The target was a bacterial nucleotidyltransferase domain-containing protein.

Target sequence: MLNGIVEILKKYLDPERIILFGSRTKENFYKNADFDIAVDNKKVDIRKKRKIMEAIEEVAGLYSCDLVFLGSVEKDFRNIILNTGKVIYERGRKG

Starting nanobody (VHH), numbered sequentially along the chain: QVQLVESGGGVVQAGGSLRLSCAASGSLFNSKIHAWYRQAPGNVRRLVAAILRRSGGTNYEDSVRGRFTISRDNAENTVSLQMNSLKPEDTAIYYCNVRWISSEDGESRSSWGQGTQVTVSS

Computed backbone of the complex, before any changes:
């Protein structure tokens, strides 16, 4: 499932990094998105965003995902995620 | 809509401790990051500490690392900052901040408290 989301994000966005910065706790499964995922890209137009989210929903089944574009959030928000999140994909070379 | 109220500020001697609290009215379920900022006289507001809502991962400004601890109490709907080994340089107005991201357009949204004064005398 998470690998399926990673492959979709690679296909549509070619990100340098994909960061998992939140997952459902044992006791909070019923209200919020199950995964908080960030990419280092700038946000895309609404049509492309919708295509990406539809593709994610097909592989996620009953789970839901929030997608954050680090290139388009303010500096502190970006740095907090980068410093505290878990990198789940990084392009195969430095830089 | 989330409203934030800080408490726990005051005057303390160097080496002392204070515990700041931030009470939220409304739901924190949609929040992504809870943070404390401070603004010293003549300076811009700067991040002090942050905690990710879901993972509990924390981040601290270098000058407070090891002295300050950010924490959440989900049952009390509060976020706290334990400040130990206080220095005169820690004197500032401290602000609570909560951030989330709209799932439709990726825009960040936030709420700020009104601030609480911390004064550390030498």
């Amino acid at each position: 499932m998470l690998n399926g989301i990673v492959e979709i994000l690679k296909k549509y966005l070619d990100p340098e990094r994909i960061i998992l910065f939140g997952s459902r706790t044992k006791e909070n499964f019923y209200k919020n998105a199950d995964f908080d995922i960030a990419v280092d890209n700038k946000k895309v137009d609404i049509r492309k965003k919708r295509k990406i989210m539809e593709a994610i929903e097909e592989v996620a089944g009953l789970y839901s995902c929030d997608l954050v574009f680090l290139g388009s959030v303010e500096k502190d928000f970006r740095n907090i995620i980068l410093n505290t999140g878990k990198v789940i994909y990084e392009r195969g070379r430095k830089g | 809509q989330v409203q934030l109220v800080e408490s726990g500020g005051g005057v303390v001697q160097a080496g002392g401790s204070l515990r700041l609290s931030c009470a939220a009215s409304g739901s924190l379920f949609n929040s992504k990051i809870h943070a404390w900022y401070r603004q010293a006289p003549g300076n811009v507001r700067r991040l002090v500490a942050a905690i990710l809502r879901r993972s509990g991962g924390t981040n601290y400004e270098d000058s407070v690392r090891g002295r300050f601890t950010i924490s959440r109490d989900n049952a009390e709907n509060t976020v706290s900052l334990q400040m130990n080994s206080l220095k005169p340089e820690d004197t500032a107005i401290y602000y609570c901040n909560v951030r989330w991201i709209s799932s439709e357009d990726g825009e960040s949204r936030s709420s700020w408290g009104q601030g609480t004064q911390v004064t550390v005398s030498s």

All structures and outcomes described here were computed from models of the interface, and none was measured.

## Round 1

Leu52→Phe/Arg53→Gln, in CDR2, weakened predicted binding. The binder's Leu52 had rested against target Phe21 and Thr84, while Arg53 had no consistent partner. The variant could not be placed reliably on the target, so its contacts offered no explanation. The starting sequence remained the working design.

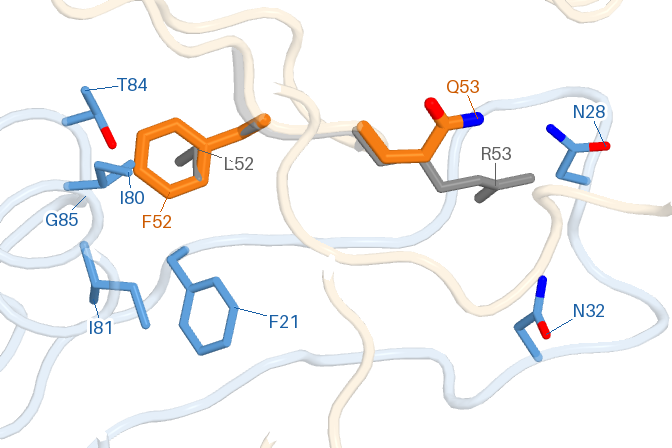
Leu52→Phe/Arg53→Gln laid onto the earlier design's pose near target Phe21, Ile80 and Thr84, with old side chains gray, new ones orange and target residues blue. The close-ups each come from a single predicted structure, whose polar contacts are dashed; the text goes by what most predictions agree on, which may be fewer bonds.

## Round 2

With Lys32→His/Arg99→Met, predicted binding was stronger. In CDR1, Lys32 had formed salt bridges with target Asp36 and Asp66. Histidine instead hydrogen-bonded to Asp66, kept the contact with Phe77 and reached Phe21. In CDR3, Met99 gave up arginine's salt bridge to target Glu74 but stayed against Phe77, and the binder's Ile101 and Ser108 gained contact with target Val73. A ring and a nonpolar chain may have suited this aromatic surface better than two long cations. Both mutations were carried forward.

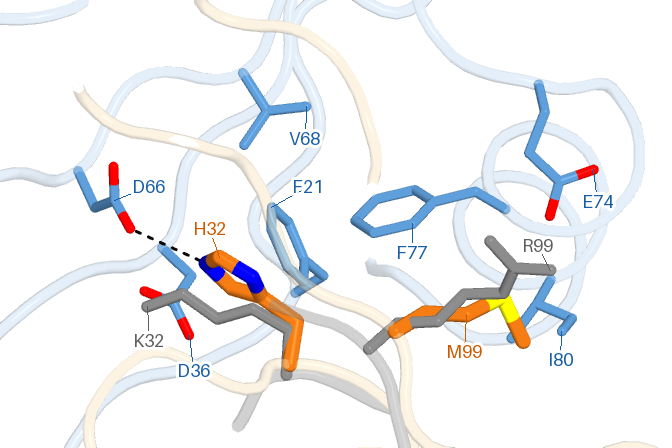
Lys32→His/Arg99→Met with target Phe21, Asp36, Asp66, Glu74 and Phe77.

## Round 3

Asn59→Ser/Met99→Asp made predicted binding much weaker. Asn59 in CDR2 had lain against target Thr84, and Met99 against Phe77, but the variant had no dependable bound model. An aspartate beside the target's Phe77 ring and acidic Glu74 was a plausible liability, although the two mutations could not be separated. Neither was kept.

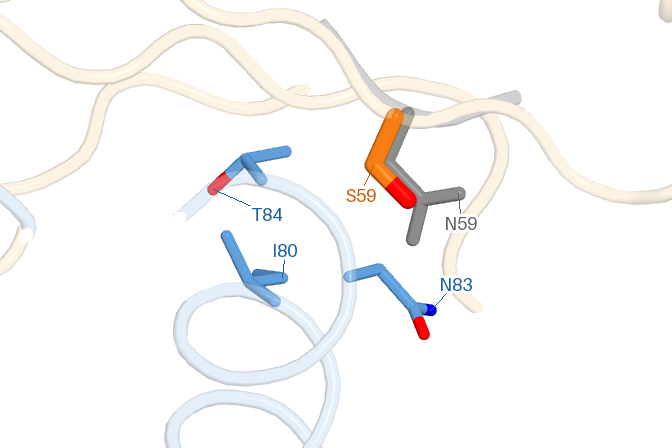
Asn59→Ser with target Ile80, Asn83 and Thr84.

## Round 4

Predicted binding was weaker after Gly57→Ala/Ile101→Arg. Ala57 in CDR2 made fuller contact with target Thr84 than glycine had. In CDR3, Ile101 had touched target Val68, Val73 and Phe77, and arginine retained only Val68 of these. It added a salt bridge to Asp66 and a hydrogen bond to the Leu67 backbone, but brought its charge close to target Lys49. Repulsion and lost nonpolar contact may have outweighed those gains, and the pair was dropped.

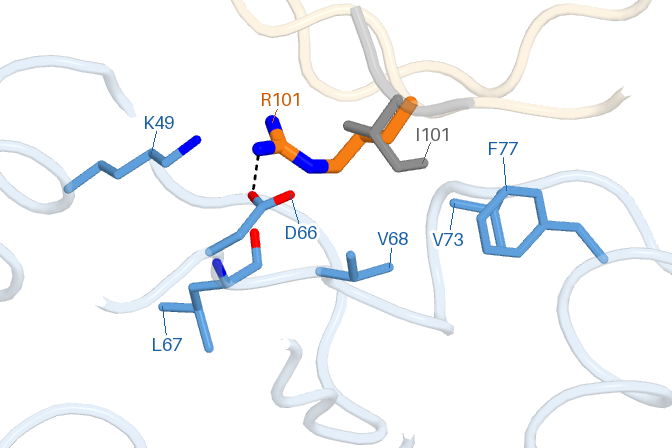
Ile101→Arg with target Lys49, Asp66, Leu67, Val68, Val73 and Phe77.

## Round 5

Glu107→Tyr, in CDR3, left predicted binding about the same. The glutamate's salt bridge to target Lys43 gave way to tyrosine lying against that lysine, and the binder's Asp105 lost its backbone hydrogen bond to it. Farther off, binder Arg54 traded target Ala33 for a salt bridge with Asp34. The charge pair at Lys43 appeared replaceable, but the working design kept Glu107.

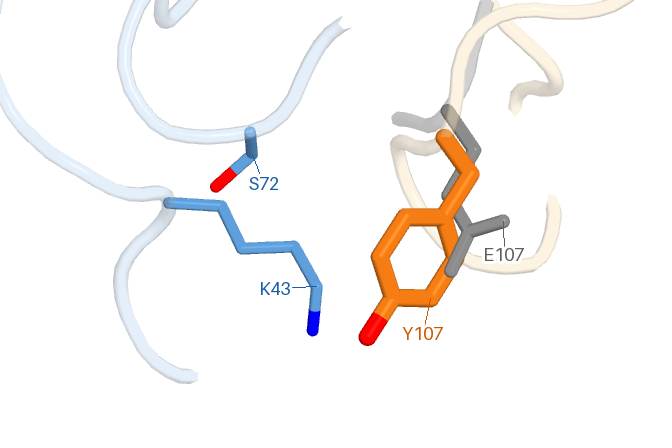
Glu107→Tyr with target Lys43 and Ser72.

## Round 6

Ile101→Thr strengthened predicted binding. Threonine still met target Val68 and Phe77 but no longer reached Val73, so the contacts alone did not explain the gain. A smaller, more polar side chain may have fitted more easily at this edge of the nonpolar patch. Thr101 entered the working design.

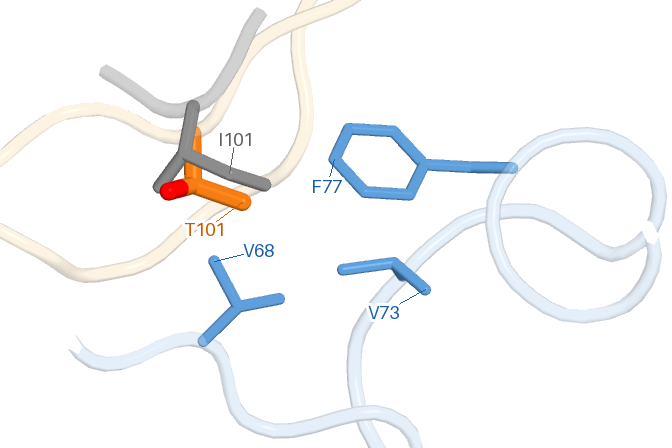
Ile101→Thr with target Val68, Val73 and Phe77.

## Round 7

The CDR2 pair Ser55→Gly/Gly57→Lys gave stronger predicted binding. Ser55 had only grazed target Phe21 and Gly22, and glycine was similarly marginal, near Ser23. Lys57 settled against target Thr84, which Gly57 had hardly reached. The lysine's hydrocarbon stem may have added useful contact, or glycine at 55 may have eased the loop's turn. Both were retained, with their separate contributions unknown.

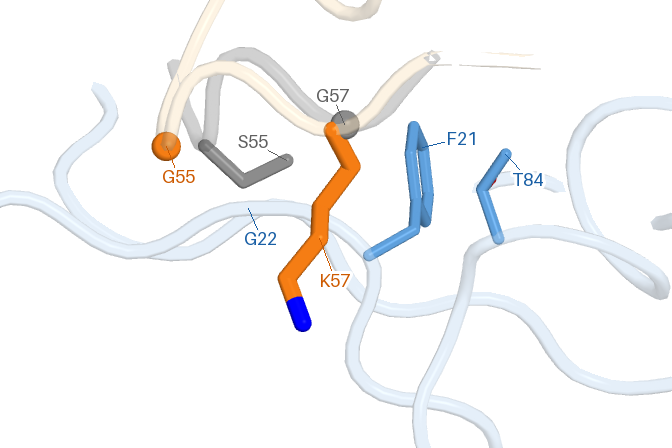
Ser55→Gly/Gly57→Lys with target Phe21, Gly22 and Thr84.

## Round 8

His32→Val/Ser103→Tyr led to weaker predicted binding. His32 had been nestled among target Phe21, Val68 and Phe77 while hydrogen-bonding to Asp66, and the shorter valine maintained none of this. The binder's Leu52 also lost target Thr84. In CDR3, Tyr103 improved on serine's faint contacts, meeting target Ile46 and hydrogen-bonding through its backbone to Lys49. Vacating the histidine site probably cost more than this added, so the working design was unchanged.

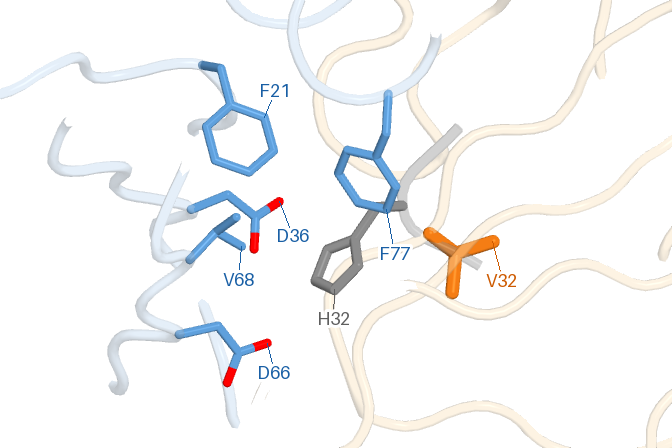
His32→Val with target Phe21, Asp36, Asp66, Val68 and Phe77.

## Round 9

For Ala50→Phe/Trp100→Tyr/Gly106→Ala, predicted binding came out weaker. In CDR2, Phe50 extended alanine's contact with target Ile80 to Thr84. However, the binder's framework Leu47 lost Ile80, and Leu52 lost Phe21 and Thr84, suggesting that the ring displaced its neighbours. In CDR3, Tyr100 merely brushed target Phe77, as tryptophan had, while Ala106 made closer contact than glycine, with target Lys43 and Phe69. All three were discarded.

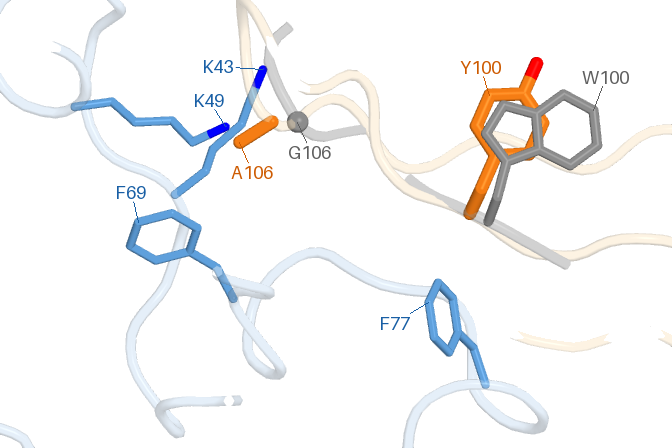
Gly106→Ala/Trp100→Tyr with target Lys43, Lys49, Phe69 and Phe77.

## Round 10

Restoring the original residue with His32→Lys weakened predicted binding. Lysine touched target Phe21 and Phe77, lost Val68 and regained its salt bridges to Asp36 and Asp66. The binder's Arg53, which by this stage paired with those same aspartates, lost both. The two cations seemed to compete for one acidic site, whereas histidine could hydrogen-bond to Asp66 and leave room for Arg53. His32 stayed.

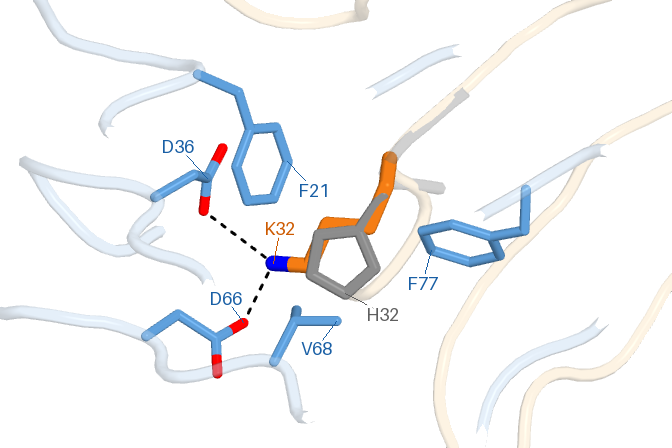
His32→Lys with target Phe21, Asp36, Asp66, Val68 and Phe77.

## Round 11

Trp100→Tyr/Ser108→Gly made no appreciable difference to predicted binding. Either ring at CDR3 position 100 only skimmed target Phe77. Ser108 had touched target Val73 and Phe77 and hydrogen-bonded to the Glu74 backbone. Glycine replaced these with a backbone-to-backbone hydrogen bond to Ser72, while the binder's Met99 reached target Ile80. The gains and losses may have balanced, and the pair was not adopted.

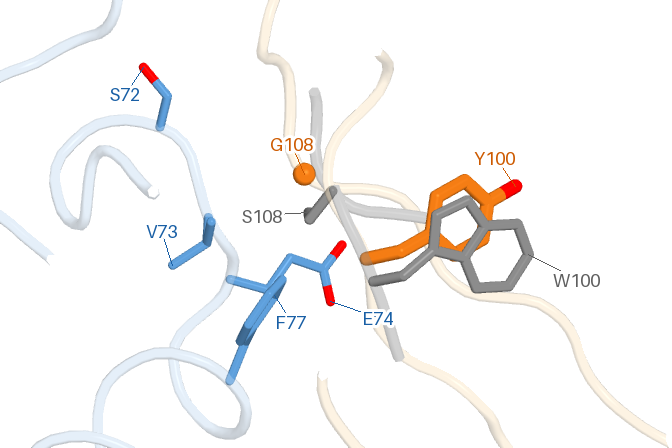
Ser108→Gly/Trp100→Tyr with target Ser72, Val73, Glu74 and Phe77.

## Round 12

Predicted binding was essentially unchanged by Ser102→Asp. This CDR3 serine had no regular contact with the target, and aspartate came only to the fringe of target Lys49, without forming a salt bridge. The position probably lay too far out for the charge to matter. The working design kept serine.

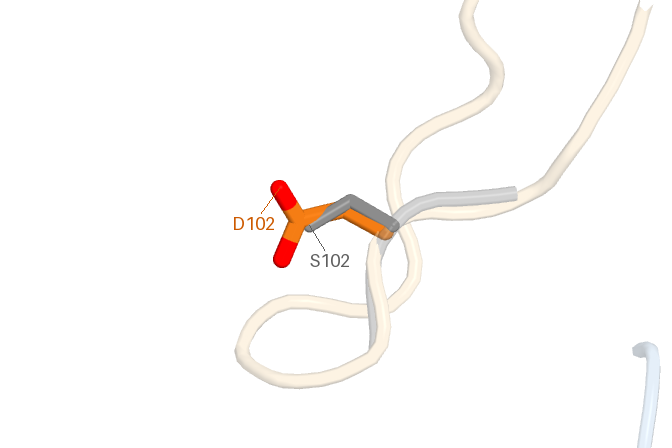
Ser102→Asp, with no target residue close enough to be drawn.

## Round 13

Ile33→Thr/Trp100→Arg produced weaker predicted binding. Ile33 in CDR1 had spanned Phe77 and Ile80 on the target's helix, but threonine reached only Phe77. Arg100 was as peripheral to Phe77 as tryptophan had been. Elsewhere in the binder, Thr101 lost Phe77 and Ser108 lost its hydrogen bond to the target's Glu74 backbone. Poorer nonpolar coverage at 33 was a likely cause, though arginine may also have disturbed CDR3. Neither mutation went forward.

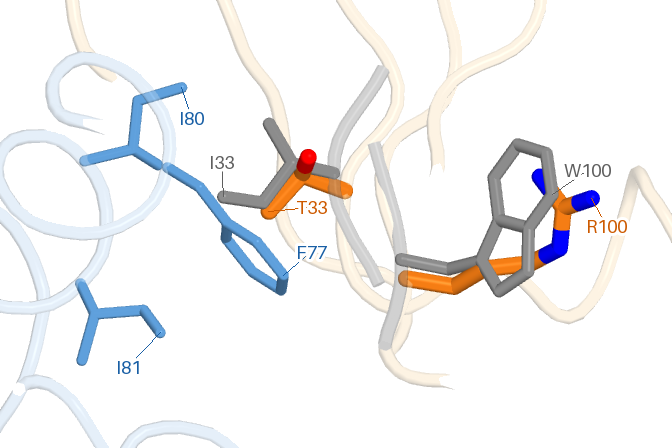
Ile33→Thr/Trp100→Arg with target Phe77, Ile80 and Ile81.

## Round 14

After His32→Arg/Leu52→Thr/Thr101→Ile, predicted binding was far weaker. Like lysine before it, Arg32 formed salt bridges with target Asp36 and Asp66 while the binder's Arg53 lost them. Thr52 held target Thr84 but gave up leucine's contact with Phe21. Ile101 touched target Val68 and Phe77 just as threonine had, yet reversed the favorable mutation of round 6. Each change could have contributed, and the set was rejected.

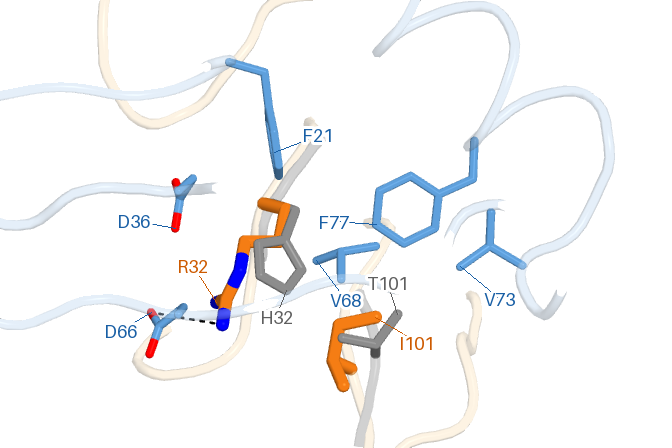
His32→Arg/Thr101→Ile with target Phe21, Asp36, Asp66, Val68 and Phe77.

## Round 15

Arg54→Tyr/Thr101→Ser/Ser108→Gln resulted in stronger predicted binding. Arg54 in CDR2 had paired with target Asp36 but sat near the like charge of target Arg24. Tyrosine lay along Gly22, Ser23, Arg24 and Asp36 and hydrogen-bonded to Arg24, plausibly turning a repulsion into an attraction.

In CDR3, Ser101 kept target Val68 and let go of Phe77. Gln108 preserved serine's contacts with target Val73, Phe77 and the Glu74 backbone, and lay more fully against Glu74. The binder's Asn59 also gained a hydrogen bond to target Asn83, while His32 lost Val68. All three mutations joined the working design, and none could be credited alone.

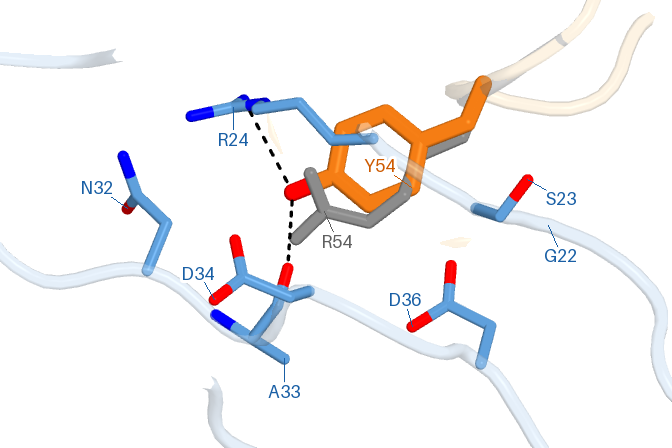
Arg54→Tyr with target Gly22, Ser23, Arg24, Asp34 and Asp36.

## Round 16

Tyr54→Val/Asn59→Ser weakened predicted binding. Val54 still touched target Gly22, Ser23 and Arg24, but lacked tyrosine's reach to Asp36 and its hydrogen bond to Arg24. Ser59 lost asparagine's hydrogen bond to target Asn83 and only grazed Asn83 and Thr84. Either loss could have accounted for the result, and both CDR2 positions were left as they were.

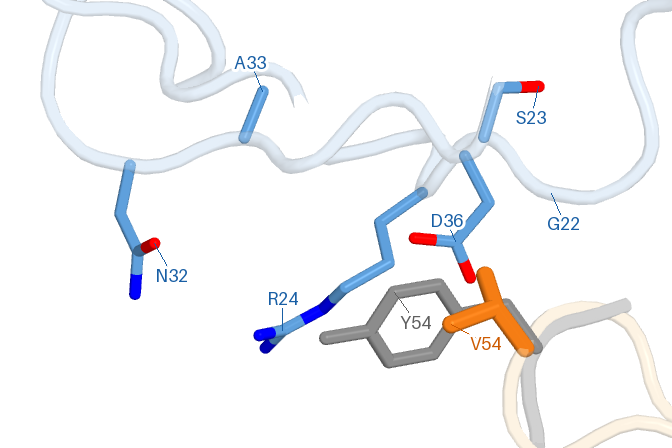
Tyr54→Val with target Gly22, Ser23, Arg24 and Asp36.

## Round 17

Predicted binding became much weaker with Ala50→Tyr/Tyr54→Lys. Lys54 covered much the same surface as tyrosine and formed a salt bridge with target Asp36, but it lost the hydrogen bond to Arg24 and returned a positive charge to that arginine's vicinity. Tyr50, like phenylalanine earlier, touched target Thr84 as well as Ile80, and the binder's Asn59 lost its bond to Asn83. Crowding and repulsion were both possible causes. The pair was set aside.

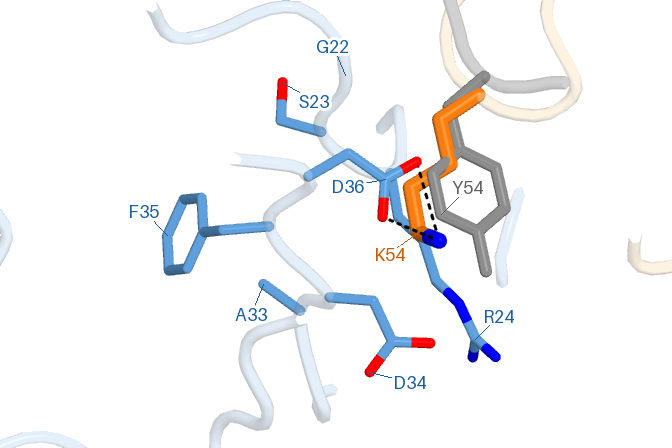
Tyr54→Lys with target Gly22, Ser23, Arg24, Asp34 and Asp36.

## Round 18

Ile33→Thr/Arg53→Lys made predicted binding far weaker. Ile33 had covered target Phe77 and Ile80, and Arg53 had bridged Asp36 and Asp66. No trustworthy complex emerged for the variant, so the cause remained uncertain. Threonine had already failed to reach Ile80 in round 13, and lysine, despite its charge, lacks the broad guanidinium group that helps arginine span two carboxylates. Neither was adopted.

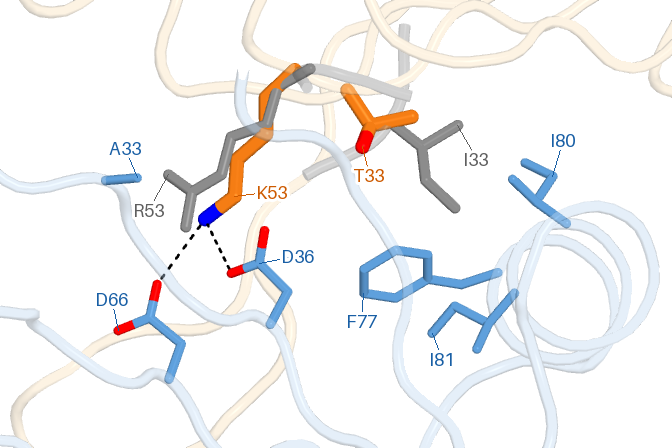
Arg53→Lys/Ile33→Thr with target Asp36, Asp66, Phe77 and Ile80.

## The final design

The working design from round 15 was the best overall, with a confidently modelled interface and much stronger predicted binding than the start. Its net mutations were Lys32→His/Arg54→Tyr/Ser55→Gly/Gly57→Lys/Arg99→Met/Ile101→Ser/Ser108→Gln.

Final sequence: QVQLVESGGGVVQAGGSLRLSCAASGSLFNSHIHAWYRQAPGNVRRLVAAILRYGGKTNYEDSVRGRFTISRDNAENTVSLQMNSLKPEDTAIYYCNVMWSSSEDGEQRSSWGQGTQVTVSS

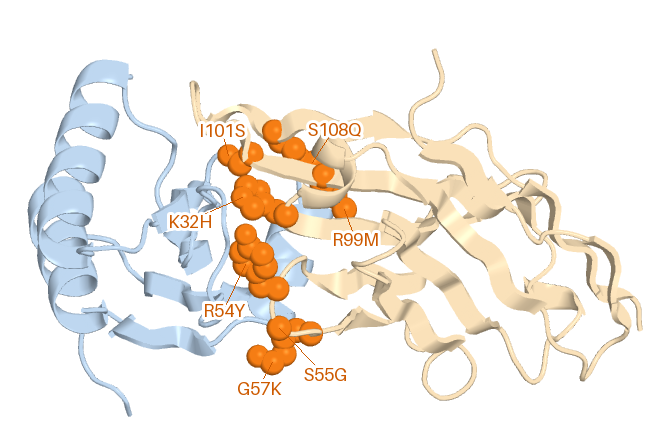
The whole final complex, with the target pale blue, the binder pale orange and side chains that differ from the start as orange spheres.

## What the predictions favored

The predictions favored nonpolar coverage of the target's helical Phe77 and Ile80, supplied by the binder's Ile33, Leu47, Ala50 and Met99, with Leu52 spanning target Phe21 and Thr84. Around this core, binder Tyr37 hydrogen-bonded to target Asp76, Asn59 to Asn83 and Gln108 to the Glu74 backbone, while Lys57 rested on Thr84. Tyr37 and Leu47 were never varied.

At the target's Asp36 and Asp66, the preferred arrangement was a single binder cation, Arg53, with histidine at 32 touching the neighbouring aromatic rings and hydrogen-bonding to Asp66. Beside target Arg24, the best design had an uncharged, hydrogen-bonding aromatic at 54. Near target Val68, a small polar residue suited position 101. Binder positions 102 and 107 tolerated the substitutions tried.

The features to avoid were a competing cation or a short valine at 32, large rings at 50, threonine at 33, replacement of Leu52 or Arg53, aspartate at 99, and positive charges near target Arg24 or Lys49. Most were seen only alongside other mutations, so the firmest single-position preferences were histidine over lysine at 32 and threonine over isoleucine at 101. An added salt bridge was not in itself a sign of stronger predicted binding.